Side-chain swaps in a minibinder against CyaY

The starting design is a 94-residue minibinder that lays two helices across the beta sheet of its target, the iron-sulfur cluster assembly protein CyaY from Gammaproteobacteria. All structures here are modeled, and every verdict on binding is a prediction drawn from them rather than a measurement.

Target sequence: MNEAEFLAEAEATLLALEDAIDECEGALDFESSSGILTIDCEDTDTQVIVSRQLAMQQIWVAAKSGGFHCQWDDGQWRCTTTGESLHELLNRVLTEQSDGPITL

Starting design: QRRRRRRRGRRRSSRSSRIIRRIIRLLMFLFQNEDLDIDERIDKAKKLYKELKDEIESNDELDEDDRKFLYNLLQMLKEYLDYLEKKRRRERNQ

On binder helix 1, I24, M28 and F31 rest against a patch that includes target I36, I49 and W60. On helix 3, F69, L73 and M76 gather around target A62, while D65 forms a salt bridge with target K64. Arginines toward the binder's N terminus pair with acidic target residues. Each variant is built on and compared with the current lead, initially this design.

Q: What does M28->V/Q32->Y do in helix 1?

A: Predicted binding is about the same, and the lead stays. The shorter valine keeps target I36 but loses S33 and S34. The tyrosine reaches further than glutamine did, lying against target S34, G35, I36 and R52 and hydrogen bonding to S51 and the backbone of G35 and R52. The pose shifts, and gain and loss may cancel.

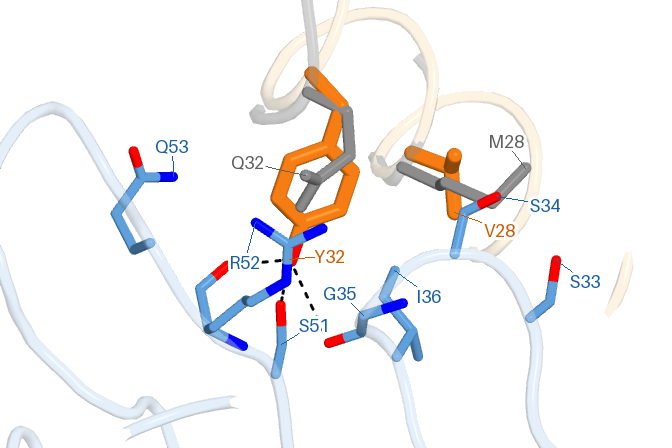
Binder M28->V/Q32->Y near target S34, I36 and R52, with old side chains gray, new ones orange and target residues blue. Only one of the repeated predictions is pictured each time, with dashes for its possible hydrogen bonds; the text goes by what most predictions agree on, which may be fewer bonds.

Q: How does R8->K/Y80->S fare?

A: The predicted effect is positive, and this becomes the current lead. Loop residue 8, previously without a steady contact, only grazes target D40. In helix 3, serine keeps target W60 but gives up the tyrosine's contact with Q53. The pose shifts and binder M76 picks up target F68, but these contacts do not clearly explain the gain.

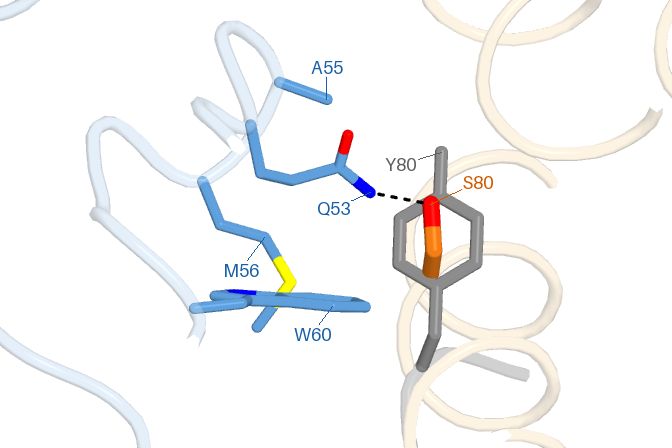
Binder Y80->S with target Q53, M56 and W60.

Q: What follows from F69->V/S80->Y in helix 3?

A: This variant is expected to be a much stronger binder and takes the lead. Valine leaves target Q47 and I49, keeps A62 and A63, and adds K64. The restored tyrosine regains target Q53. In the shifted pose, binder I24, M28 and F31 gain target I36, S33 and W60, respectively. A smaller residue at 69 may let both helices settle, though the tyrosine could share the credit.

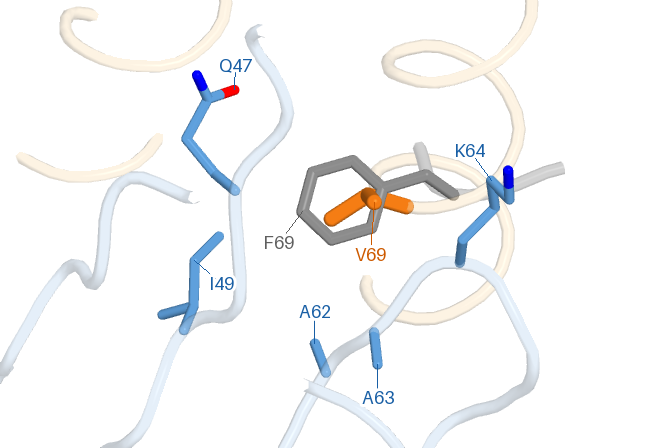
Binder F69->V with target Q47, I49, A62, A63 and K64.

Q: What about D37->P/K68->S?

A: The pair is predicted to weaken binding and is dropped. Binder loop position 37 has no lasting target contact either way, and serine in helix 3 still touches target K64. The contacts leave the loss unexplained; proline might strain the loop, or serine might support the helix less well.

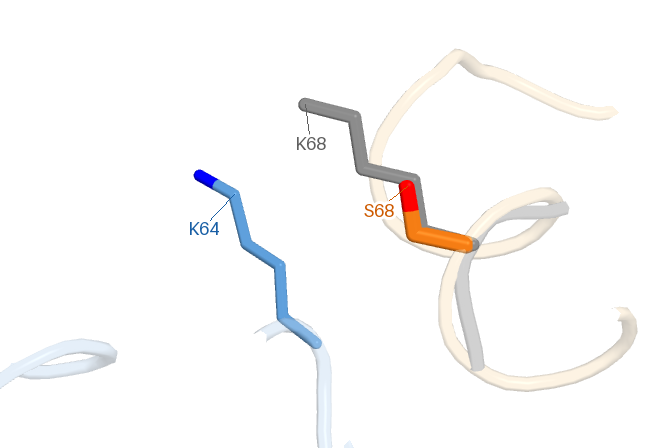
Binder K68->S beside target K64.

Q: How does L73->K/Y80->W affect helix 3?

A: Predicted binding is far weaker, with no reliable placement of the binder, so the lead is unchanged. Leucine had rested on target A62, and tyrosine on Q53 and W60. Burying a lysine charge by A62 is plausibly costly, and tryptophan may be too bulky, but neither swap is isolated.

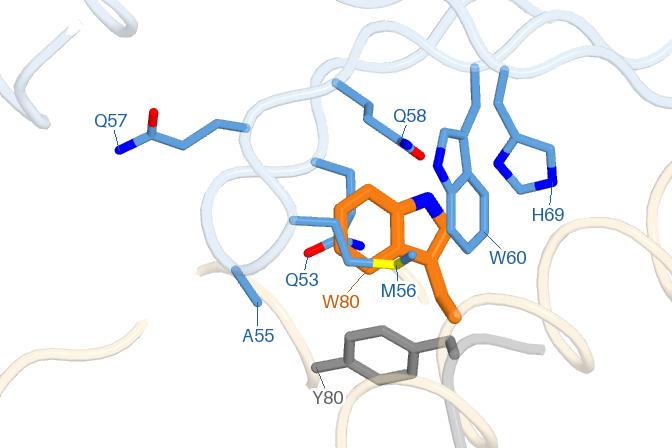
Binder Y80->W near target Q53, M56 and W60, with the variant laid onto the earlier design's pose.

Q: What comes of R11->L/N72->D?

A: The predicted effect is strongly negative, the model finds no trustworthy pose, and the variant is discarded. Loop residue R11 only brushed target E42, whereas N72 in helix 3 lay against target G66 and hydrogen bonded to the backbone of A63 and K64. Aspartate may be the trouble, since it would put a negative charge close against that backbone.

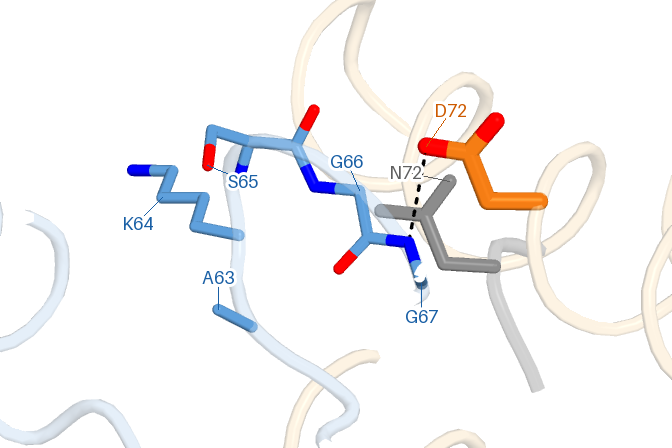
Binder N72->D with target A63, K64 and G66.

Q: What happens with V69->F/M76->F?

A: This is expected to be a much weaker binder and is not kept. F69 reaches target Q47 and I49 again, but F76 touches only W60, where methionine also covered A62, G67, F68 and H69. The pose moves, separating binder I24 from target I36 and binder Q32 from target S34 and R52. Together, the two rings may keep helix 3 from seating properly.

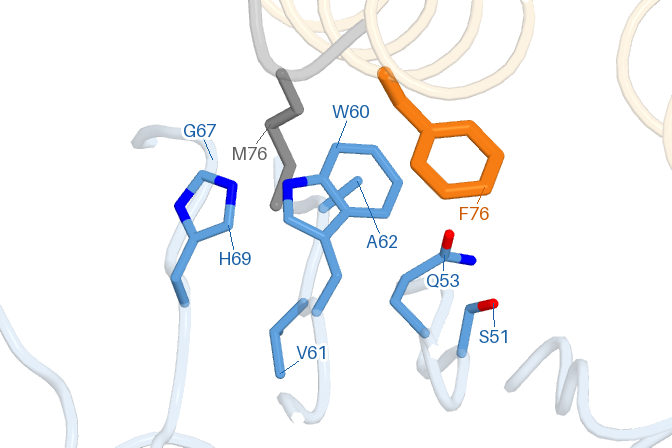
Binder M76->F with target W60, A62, G67 and H69.

Q: What is the effect of Q32->E/D66->Q?

A: Predicted binding is stronger, and both swaps enter the current lead. In helix 1, glutamate gives up target S34 but replaces a hydrogen bond to R52 with a salt bridge. In helix 3, D66 hardly reached target Q47, while glutamine meets T46 and hydrogen bonds to the backbone of D45. Both suit the local charges, apparently outweighing binder D65's lost contact with target T46 and binder E34's approach to the like-charged target E3.

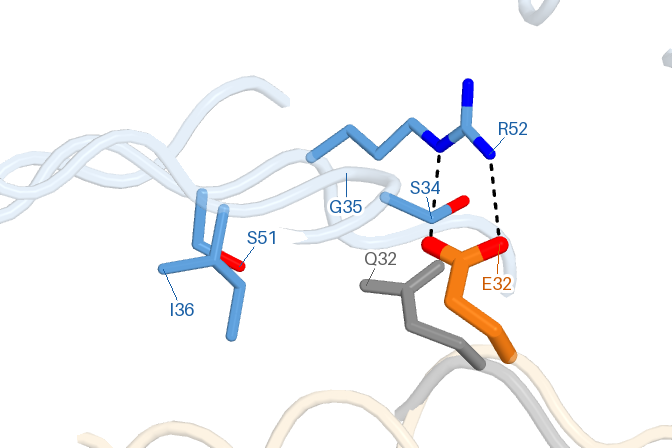
Binder Q32->E with target S34 and R52.

Q: Where does D65->N/Y83->L leave the design?

A: The predicted effect is negative, so the lead holds. Neutral asparagine still touches target K64 but cannot form the salt bridge. Further along helix 3, leucine keeps target M56 and loses the tyrosine's contact with A55. Either loss could be responsible.

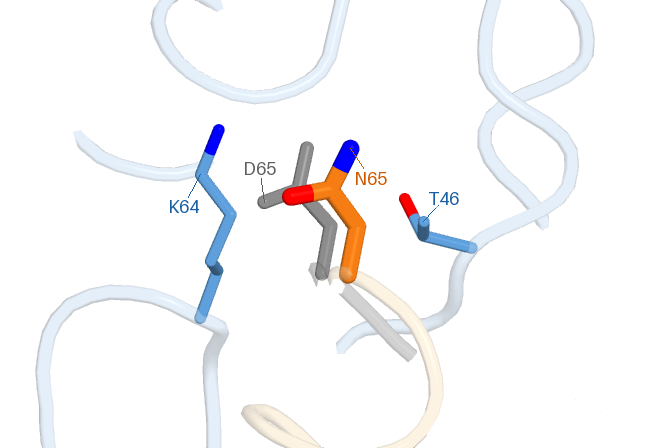
Binder D65->N with target T46 and K64.

Q: How does R21->V/K68->I compare?

A: These swaps are predicted to weaken binding and are set aside. Valine in helix 1 loses the arginine's salt bridge and scarcely reaches target E31, although binder R5 gains a bridge to target E25. Isoleucine touches target K64 as lysine did. The broken bridge is the visible cost, but position 68 may also matter.

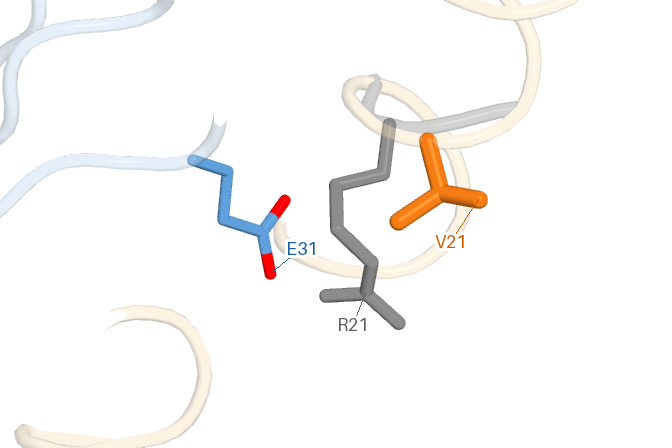
Binder R21->V beside target E31.

Q: What does F31->L/L73->V do?

A: Predicted binding is weaker, and the lead remains. Both side chains shrink: binder 31 slips to a marginal contact with target Q53, and binder 73 only skims target I49 and A62. Binder M28 also loses target S34, and binder E32 its bridge to target R52. The smaller residues probably leave the interface underfilled.

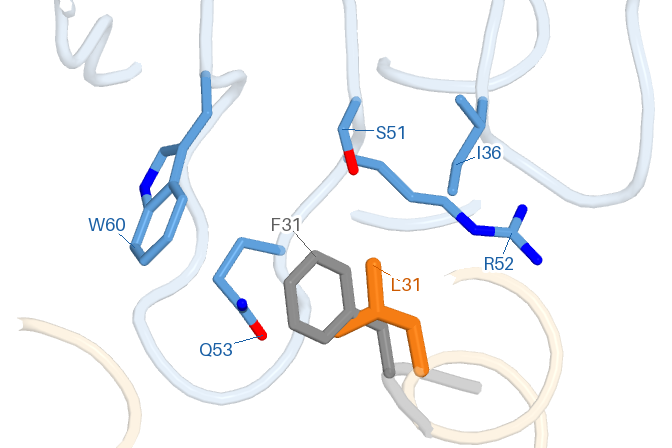
Binder F31->L with target R52, Q53 and W60.

Q: What results from R21->V/L73->M?

A: The predicted effect is neutral, and the lead is retained. Valine again forfeits the bridge to target E31, while methionine takes over leucine's contact with target A62. As the pose shifts, binder I24 loses target I36 and I49, but binder R25 gains S34 and I36, and binder M28 trades S34 for Q53. The R21 bridge therefore seems dispensable in this setting.

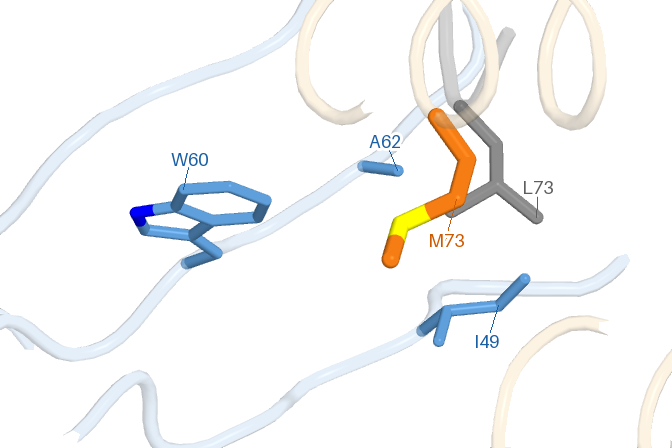
Binder L73->M with target I49, W60 and A62.

Q: How does Q66->E/K68->F play out in helix 3?

A: This variant is expected to be a weaker binder and is left behind. Glutamate cannot donate glutamine's hydrogen bond, and it only grazes target T46 and the acidic D45, which may repel it. Phenylalanine keeps the contact with target K64. All three replacements of binder K68 accompany predicted losses, though each comes with another swap.

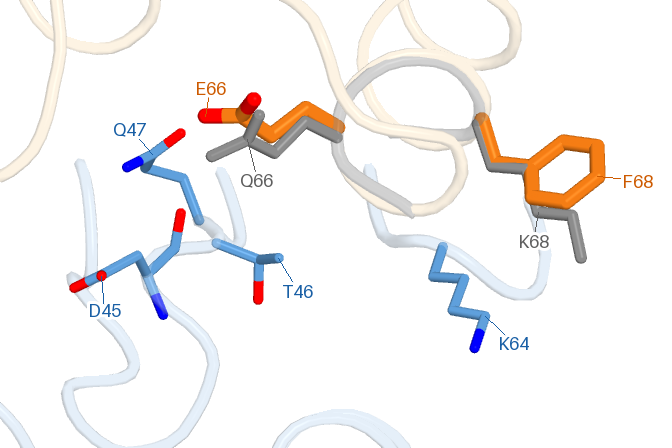
Binder Q66->E/K68->F with target D45, T46 and K64.

Q: What about N72->A/M76->F?

A: The pair is predicted to strengthen binding and becomes the current lead. Alanine gives up asparagine's backbone hydrogen bonds and sits against target A62 and G66. F76 covers target W60, V61, A62, G67 and H69, missing only F68 of methionine's partners. Binder L73 gains target I49, while binder M28 loses target S34. Since F76 touched only W60 alongside F69 and N72, the ring's fit likely depends on smaller neighbors along the helix.

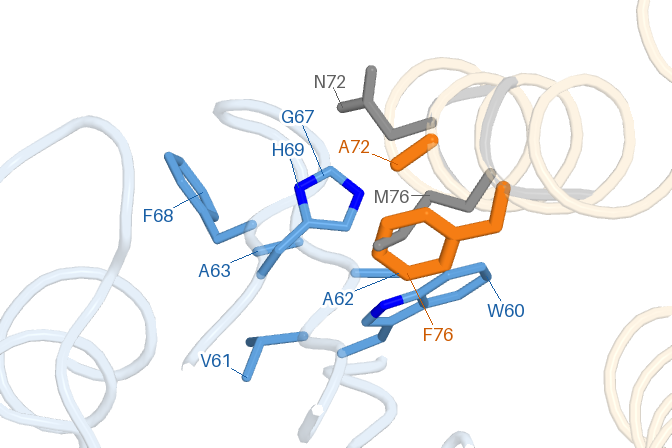
Binder N72->A/M76->F with target W60, V61, A62, G67 and H69.

Q: What follows from S14->K/F76->S?

A: Predicted binding is much weaker, and the variant is rejected. Binder strand residue 14 loses only a faint contact with target D45. Serine at 76 keeps target W60 but abandons V61, A62, G67 and H69. Stripping the nonpolar cover from this central patch is the likelier cause.

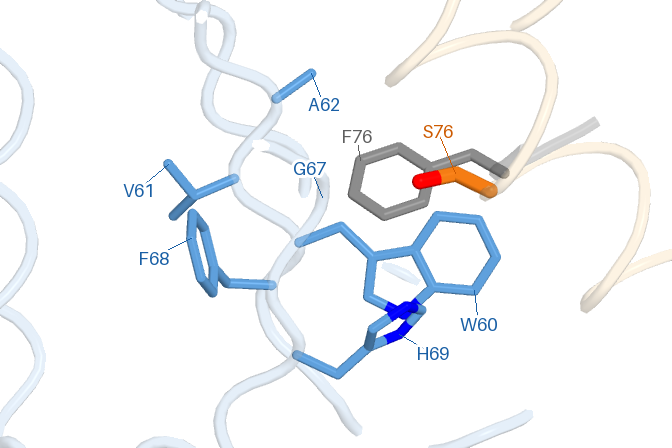
Binder F76->S with target W60, V61, A62, G67 and H69.

Q: How does E32->Q/A72->G fare?

A: The predicted effect is negative, leaving the lead in place. Glutamine exchanges the salt bridge with target R52 for a contact with S34. Glycine loses target G66, hardly meets A62, and tends to destabilize helices. Both swaps could hurt, and a new bridge from binder R21 to target D40 does not make up the difference.

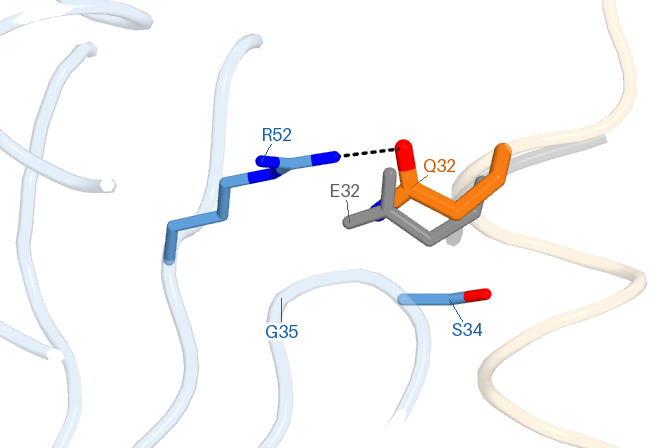
Binder E32->Q with target S34, G35 and R52.

Q: What does R4->K/I20->E do?

A: The swaps are predicted to weaken binding and are not carried forward. Loop residue 4 goes from no stable contact to brushing target F30. In helix 1, glutamate keeps isoleucine's contact with target Q47 and adds T38, but sits near the like-charged D40. That repulsion may explain why binder I24 loses target I49 and binder E32 its bridge to target R52.

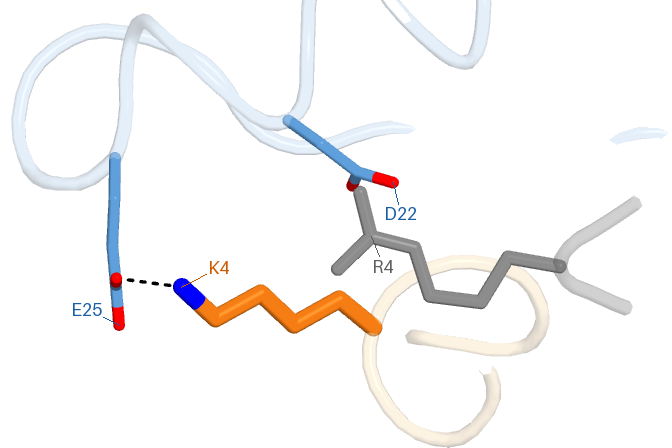
Binder R4->K near target D22 and E25, with the old binder laid onto the new pose.

The best design overall carries R8->K/Q32->E/D66->Q/F69->V/N72->A/M76->F. It has a confidently modeled interface and is expected to be a much stronger binder than the starting design.

Final design: QRRRRRRKGRRRSSRSSRIIRRIIRLLMFLFENEDLDIDERIDKAKKLYKELKDEIESNDELDEDQRKVLYALLQFLKEYLDYLEKKRRRERNQ

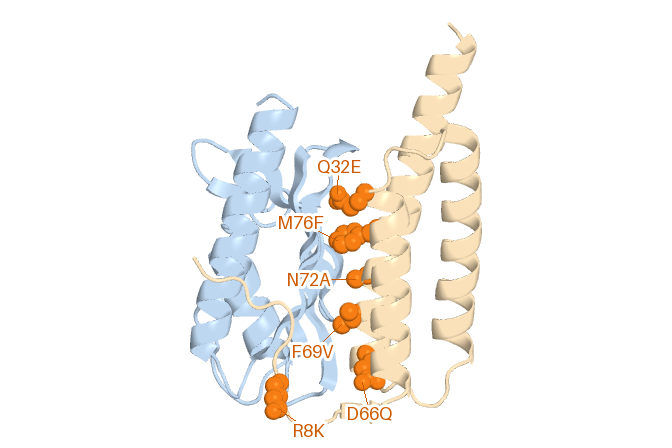
The whole final complex, with the target pale blue, the binder pale orange and the side chains that differ from the start as orange spheres.

Against CyaY, the predictions favor a closely fitted nonpolar face on the sheet, with matched polar groups at its edges. Helix 3 supplies the center: valine at binder 69 by target A63 and K64, alanine at 72 by A62 and G66, leucine or possibly methionine at 73 by A62, and phenylalanine at 76 over W60, G67 and H69. Binder I24 and M28 cover target I36, and tyrosines at binder 80 and 83 meet target Q53 and M56.

Around the rim, the favored arrangement pairs binder E32 with target R52 and binder D65 with target K64, with hydrogen bonds from binder Q66 to the target D45 backbone and from binder E79 to target H69. Because swaps came in pairs, their individual roles remain inferences. With that caveat, the predictions favor keeping binder F31 and K68, and avoiding charge at 72 or 73, glycine at 72, serine at 76, phenylalanines at both 69 and 76, and acidic side chains facing target D40 or D45.